# Reshaping a minibinder for the zebrafish Piwi PAZ domain

The target was the PAZ domain of Piwi-like protein 1 from Danio rerio.

Target sequence: TVLDFMYSLRQQCGDQRFPEACTKELVGLIILTKYNNKTYRIDDIAWDHTPNNTFKKGDTEISFKNYFKSQYGLDITDGNQVLLVSHVKRLGPSGRPPPGPAMLVPEFCYLTG

Starting minibinder: GRLLFSRAEIERIAKEAYDEREMGYQIEYKKKNGPDASDDEAMREFDAEMREYYNYLLENYLQ

Structure prediction before any mutation:
């Protein structure tokens, strides 16, 4: 998984060098999400966001972990992983993109090619 | 040739886009407007933009 790769890189580089190395190795790559069989390009790493962070949904706050369980039926097991950011998905070359970036969970992402 | 979709498929496409972007939109909104930006305003704007996206899909991709 992308998460396995990130932890391997952290072990090789140490905590101080890990963020820069991780950015250099991941940003620009195409990954596959197993839960919906879609591909995304990694555009950024959200270093300050994990599955335990919350956001407002309707009148309540929900963690991304609980949101992911409700949407995909999957349990995120590593609450300490950082999330990935992917922008721009169009239906066609002249298509209008949806607003905002997609947020991705490295635990369920696989490197392609 | 442009692919065309049933109404049910367009609703599914819009819902999937909504669900995967809801958190990211809020994060990006606070980056643009500061950490104290209103969560309620961010969600209202997201909902409005997603409604426009849904209408765009209907106008351009409905069978």
């Amino acid at each position: 998984t992308v998460l396995d790769f990130m932890y391997s890189l952290r072990q090789q580089c140490g905590d101080q060098r890990f963020p820069e190395a991780c950015t250099k190795e991941l940003v620009g790559l195409i990954i596959l999400t197993k839960y919906n069989n879609k591909t995304y390009r990694i555009d950024d790493i959200a270093w300050d966001h994990t599955p335990n962070n919350t956001f407002k949904k309707g009148d309540t706050e929900i963690s991304f972990k609980n949101y992911f369980k409700s949407q995909y039926g999957l349990d995120i097991t590593d609450g300490n992983q950082v999330l990935l950011v992917s922008h721009v998905k169009r239906l066609g070359p002249s298509g209008r993109p949806p607003p905002g970036p997609a947020m991705l969970v490295p635990e369920f992402c696989y490197l392609t090619g | 040739g442009r692919l065309l979709f049933s109404r049910a498929e367009i609703e599914r496409i819009a819902k999937e886009a909504y669900d995967e972007r809801e958190m990211g939109y809020q994060i990006e909104y606070k980056k643009k407007n500061g950490p104290d930006a209103s969560d309620d305003e961010a969600m209202r704007e997201f909902d409005a933009e997603m409604r426009e996206y849904y209408n765009y899909l209907l106008e351009n991709y409905l069978q």

Every structure and binding outcome here was predicted from a modeled interface, not measured.

## Variant 1

The first substitutions were I to T at position 27 and Y to F at position 61. The isoleucine had rested against target H49 and M103, the tyrosine against L91. The pair was predicted to hurt binding.

Binder F61 kept its contact, but T27 only grazed target H49. Lost packing may have contributed, though neither substitution was tested alone.

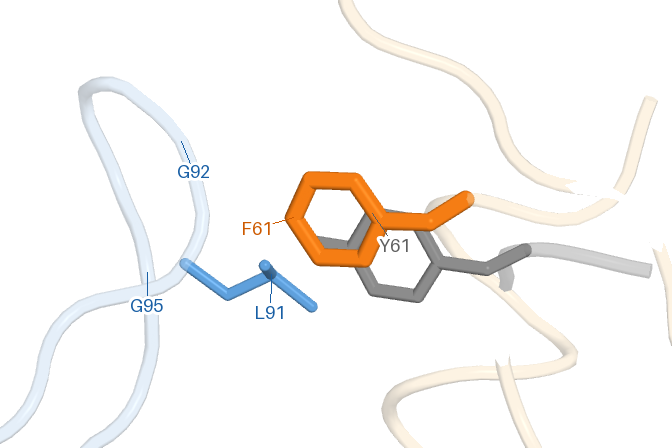
Y to F at position 61 near target L91, with the old side chain gray, the new one orange and target residues blue. Here and below, any dashes link polar atoms that lie close in one sampled model; a bond that most other predictions lack is treated as absent in the text.

## Variant 2

This variant combined E to Y at positions 16 and 28 with L to S at position 57. Binder E16 had formed a salt bridge with target K38, while E28 touched target P101 and L57 grazed L91. With these in place, predicted binding fell.

Binder Y16 met target Y72, and Y28 met target V85, H87 and P101. The added packing perhaps failed to repay losses elsewhere, including binder R21's hydrogen bond to the target G100 backbone.

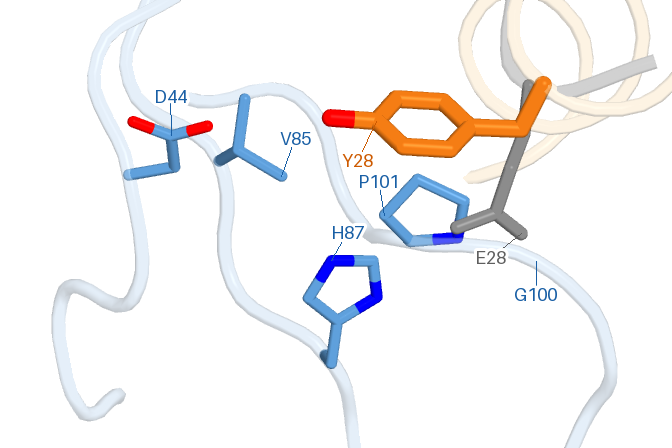
E to Y at position 28, beside target V85, H87 and P101.

## Variant 3

Next came R to W at position 21, E to I at position 45 and E to K at position 49. The arginine had lain along target P98, P101 and A102 and hydrogen-bonded to G100. Of the glutamates, only E49 had a steady partner, target P99. The variant was predicted to trail the current lead, still the starting design.

Binder W21 stayed against that proline-rich loop but lacked the hydrogen bond, a possible cost.

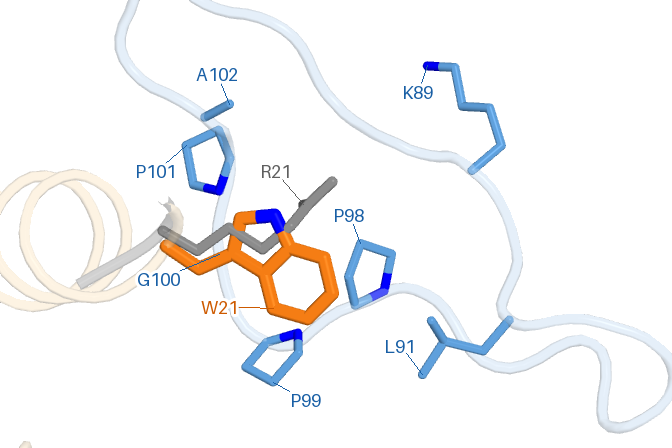
R to W at position 21, along target P98 through A102.

## Variant 4

The substitutions were D to Q at position 19, Y to S at position 25, Q to W at position 26 and E to D at position 28. The original residues had engaged target Y67, Q71, F55, K56 and P99 through P101. Compared with the current lead, this binder showed a large loss of predicted affinity.

It could not be placed reliably on the target, perhaps because so much of its first helix's binding face changed at once.

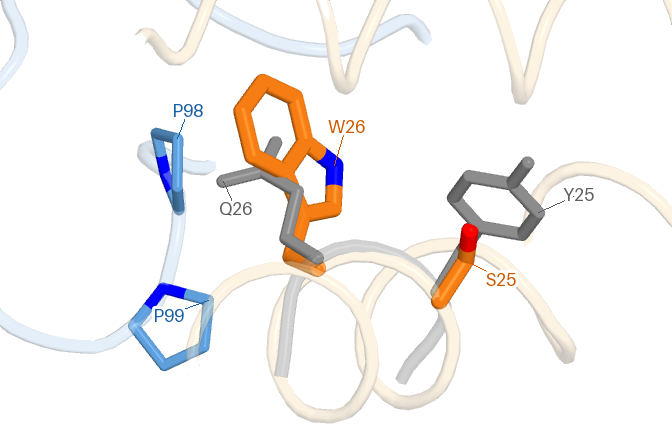
Q to W at position 26 and Y to S at position 25, with target P98 and P99 and the old binder overlaid on the new pose.

## Variant 5

Y to I at position 18 accompanied Y to L at position 56. Only the latter tyrosine had steady contacts, touching target G95 and R96 and hydrogen-bonding to the R96 backbone. The pair looked neutral for modeled binding.

Binder L56 still leaned on target R96, suggesting that the hydrogen bond was dispensable.

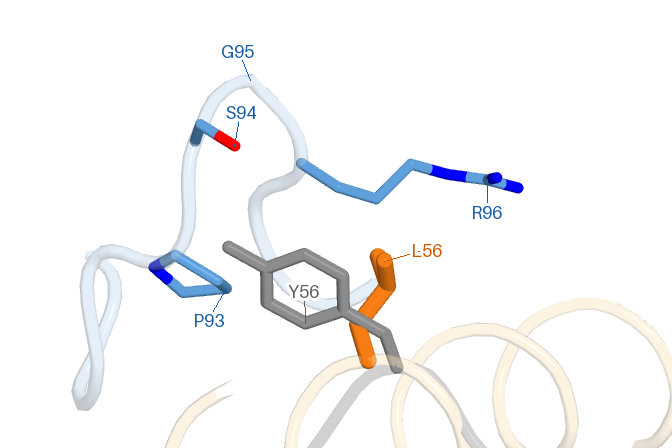
Y to L at position 56, near target G95 and R96.

## Variant 6

This variant carried L to R at position 3, R to W at position 21, G to N at position 24 and Y to W at position 56. Binder R21 and Y56 had held the proline-rich loop, G24 had grazed target P101 and M103, and L3 had no steady partner. Predicted binding fell sharply.

No dependable arrangement emerged. Asparagine may have crowded a spot where glycine let the helix approach closely.

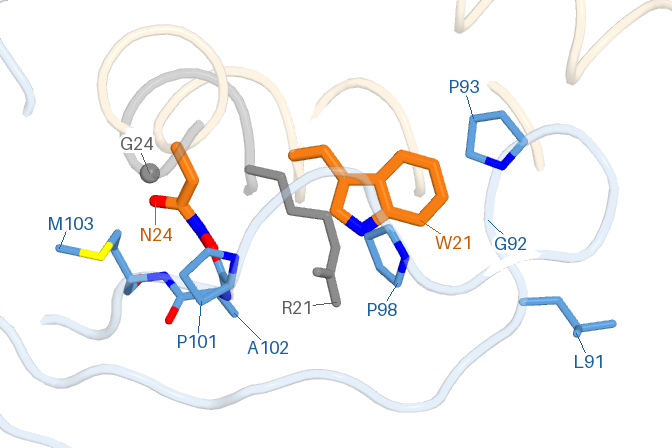
R to W at position 21 and G to N at position 24, with target P98, P101 and M103.

## Variant 7

Here the substitutions were I to A at position 27, D to S at position 39, Y to W at position 53 and L to K at position 58. The isoleucine had touched target H49 and M103, the aspartate K56, the tyrosine P97 and P98, and the leucine nothing consistently. The prediction put this variant far behind the current lead.

Its placement was too uncertain for contacts to explain why.

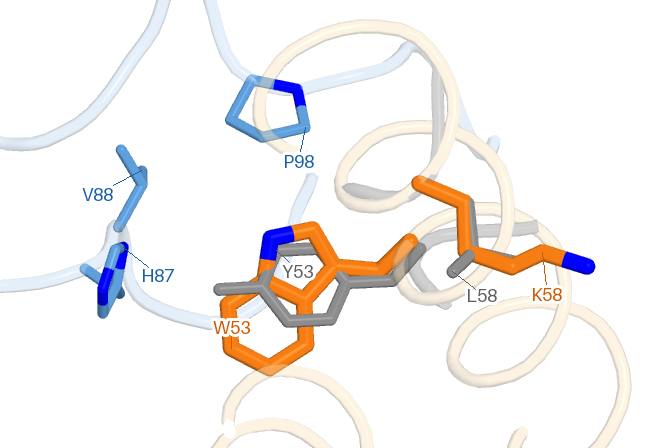
Y to W at position 53 and L to K at position 58, with target H87, V88 and P98 and the old binder overlaid on the new pose.

## Variant 8

E to M at position 20 joined R to L at position 21 and E to Q at position 52. Binder E20 had hydrogen-bonded to target Y40 and R21 to target G100, while E52 paired with target R96. Modeled affinity was far below the current lead's.

No trustworthy pose resulted. Removing these charged side chains together plausibly cost the binder its polar anchors.

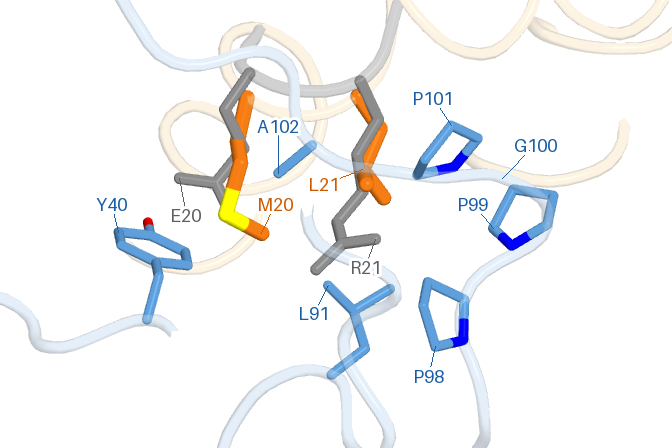
R to L at position 21 and E to M at position 20, with target Y40 and P98 through A102.

## Variant 9

R to Y at position 21 and E to Y at position 52 again replaced the partners of target G100 and R96. In the model, this seemed to hurt binding slightly.

Binder Y21 spread over the loop and hydrogen-bonded to target R96, while Y52 met target P97. These contacts may have partly offset the lost backbone bond and salt bridge.

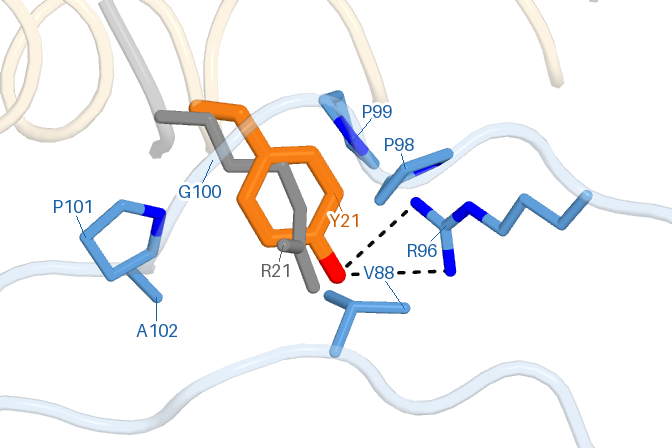
R to Y at position 21, among target V88, R96 and P101.

## Variant 10

This variant combined F to L at position 5, D to S at position 39 and Y to W at position 53. The phenylalanine had no steady contact, the aspartate sat against target K56 near negatively charged E61, and the tyrosine touched target P97 and P98. Predicted binding rose slightly, making this the current lead.

Binder W53 covered target R96 through P99 and hydrogen-bonded to that loop's backbone, while S39 removed a likely repulsion and L5 grazed target L91. Both W53 and S39 had appeared in variant 7, so the accompanying substitutions evidently mattered.

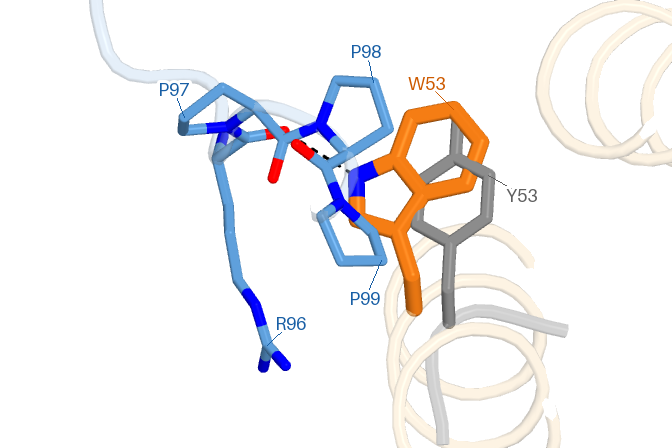
Y to W at position 53, against target R96 through P99.

## Variant 11

W to Y at position 53 reversed the substitution against target R96 through P99, alongside D to L at position 40, then without a steady partner. The variant was expected to come out level with the current lead.

Binder Y53 lost the backbone bonds but still covered the prolines, so tryptophan alone may not explain the preceding gain.

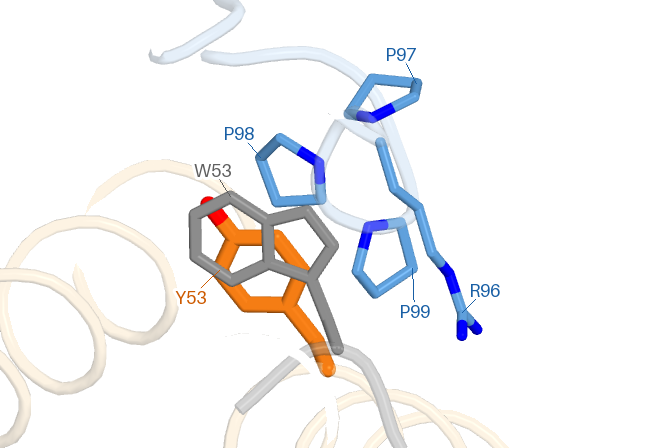
W to Y at position 53, beside target R96 through P99.

## Variant 12

The substitutions were R to K at position 21, E to Y at position 28, W to Y at position 53 and Y to W at position 56. Between them, the old residues had hydrogen-bonded to target H87, G100, R96 and P97. Relative to the current lead, this binder lost predicted affinity.

Each replacement still touched the target, but none kept those bonds, whose combined loss probably mattered.

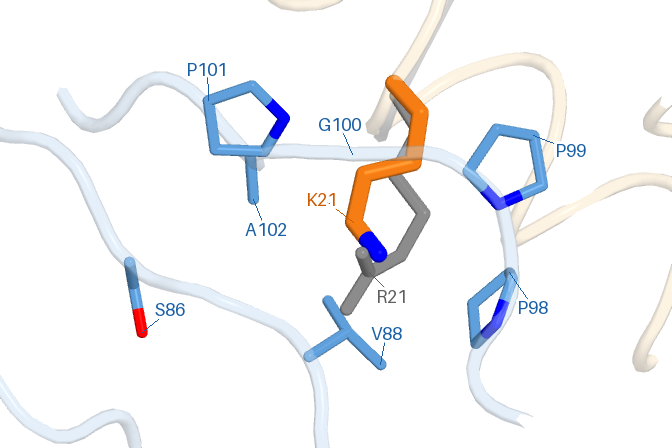
R to K at position 21, near target V88 and P98 through A102.

## Variant 13

Next were L to I at position 5, R to V at position 21, I to S at position 27 and E to W at position 52. These sites had faced target L91, the proline-rich loop, H49 and R96, respectively. The set appeared neutral for computed binding.

Each replacement kept those neighbors, though polar links disappeared. A new salt bridge from binder E20 to target R90 may have compensated.

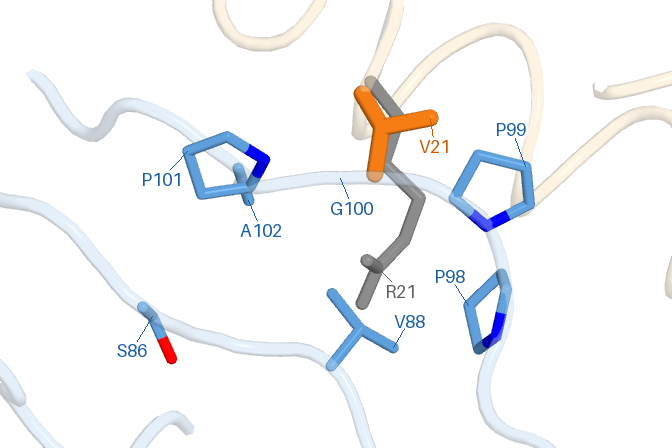
R to V at position 21, near target P99 through A102.

## Variant 14

This variant carried R to P at position 2, E to Q at position 22, Y to F at position 25 and K to R at position 31. The glutamate had paired with target K57 and the tyrosine had touched P99; the others lacked steady contacts. With these in place, predicted binding rose, and the variant became the current lead.

Binder R31 formed a salt bridge with target D48, Q22 met target F55 and hydrogen-bonded to Y67, and F25 covered target P99 and G100. Arginine's reach and glutamine's hydrogen-bonding amide could both have helped.

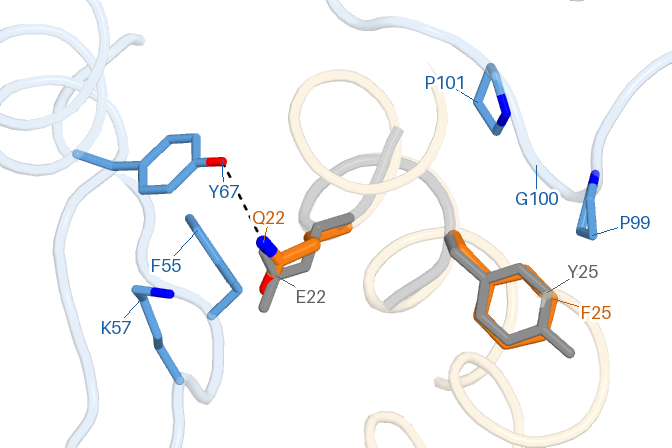
E to Q at position 22 and Y to F at position 25, with target F55, K57, Y67 and P99.

## Variant 15

P to S at position 35 and N to D at position 55 altered residues with no lasting target contact. The prediction placed the variant level with the current lead.

Neither replacement engaged the target, which probably explains the small effect.

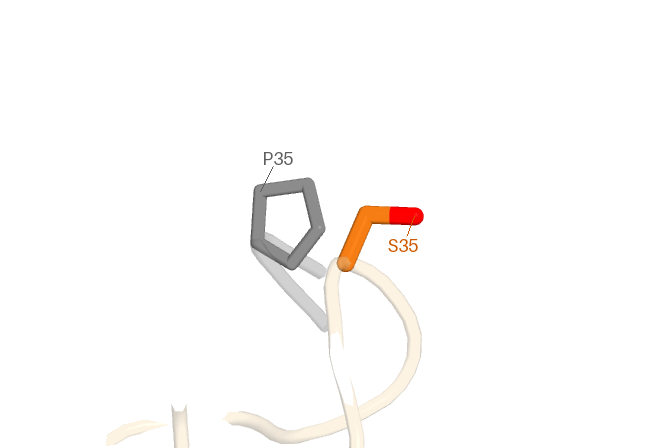
P to S at position 35, with no target residue close enough to show.

## Variant 16

D to G at position 36 and E to R at position 59 also altered residues without steady target partners. This binder showed a gain in predicted affinity over the current lead and replaced it.

The contacts did not explain this: binder G36 engaged nothing, and R59 sat near the like charge of target R96.

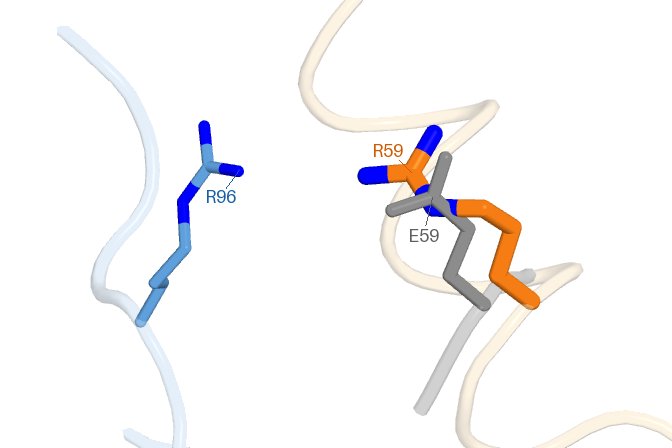
E to R at position 59, near target R96.

## Variant 17

R to F at position 21 came with M to W at position 50 and E to A at position 52. The arginine had bonded to the backbone of target H87 and G100, the methionine had touched P99, and the glutamate had paired with R96. Together, the substitutions seemed to hurt modeled binding.

Binder F21 packed broadly without hydrogen bonds, while W50 and A52 only brushed the target. Nonpolar surface apparently did not make up for the lost interactions.

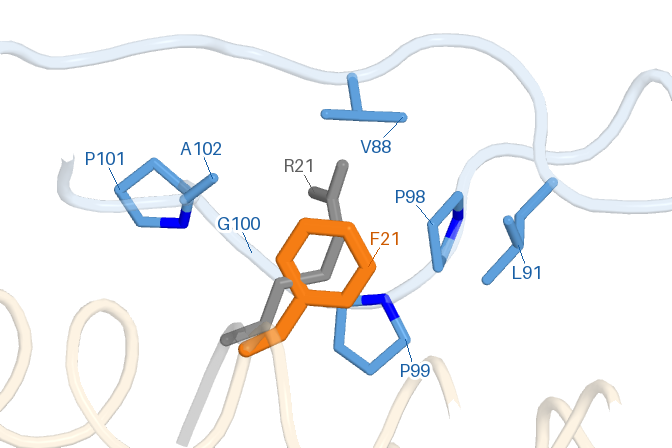
R to F at position 21, beside target V88 and P98 through A102.

## What this target wants from a binder

The best design was variant 16, which also carried the substitutions of variants 10 and 14. It was predicted to bind far better than the start, with moderate confidence in its interface.

Final sequence: GPLLLSRAEIERIAKEAYDERQMGFQIEYKRKNGPGASSDEAMREFDAEMREWYNYLLRNYLQ

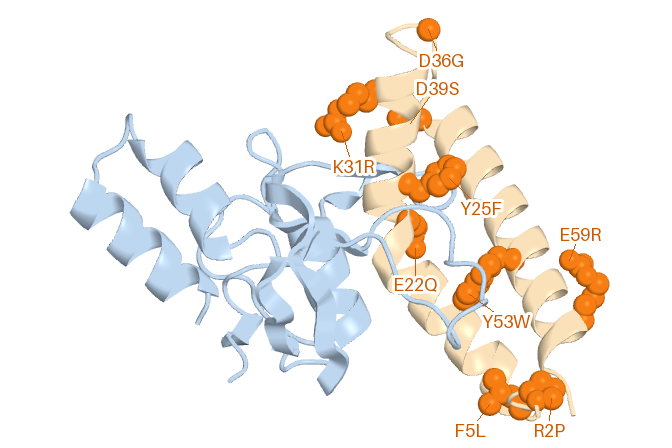
The final complex, with the target pale blue, the binder pale orange and side chains that differ from the start as orange spheres.

The predictions favored a binder that covered the target's proline-rich loop, with aromatic rings at binder positions 25 and 53 and an arginine at 21 that both packed and bonded to the backbone. No variant replacing that arginine came out ahead, though one with valine held level. Binder position 56 tolerated leucine.

On the neighboring surface, the best model placed binder M23, never varied, against hydrophobic target F55, F64, L83 and M103. Polar partners surrounded it: binder E16 and E20 for target K38, Q22 for target Y67, Q26 for the target K56 backbone, R31 for target D48 and a neutral S39 beside target E61.

The predictions generally disfavored trading several polar contacts for bulk, and variants that heavily altered binder positions 19 through 28 often fared poorly. Because substitutions always came in groups, these preferences are better supported for combinations than for any single residue.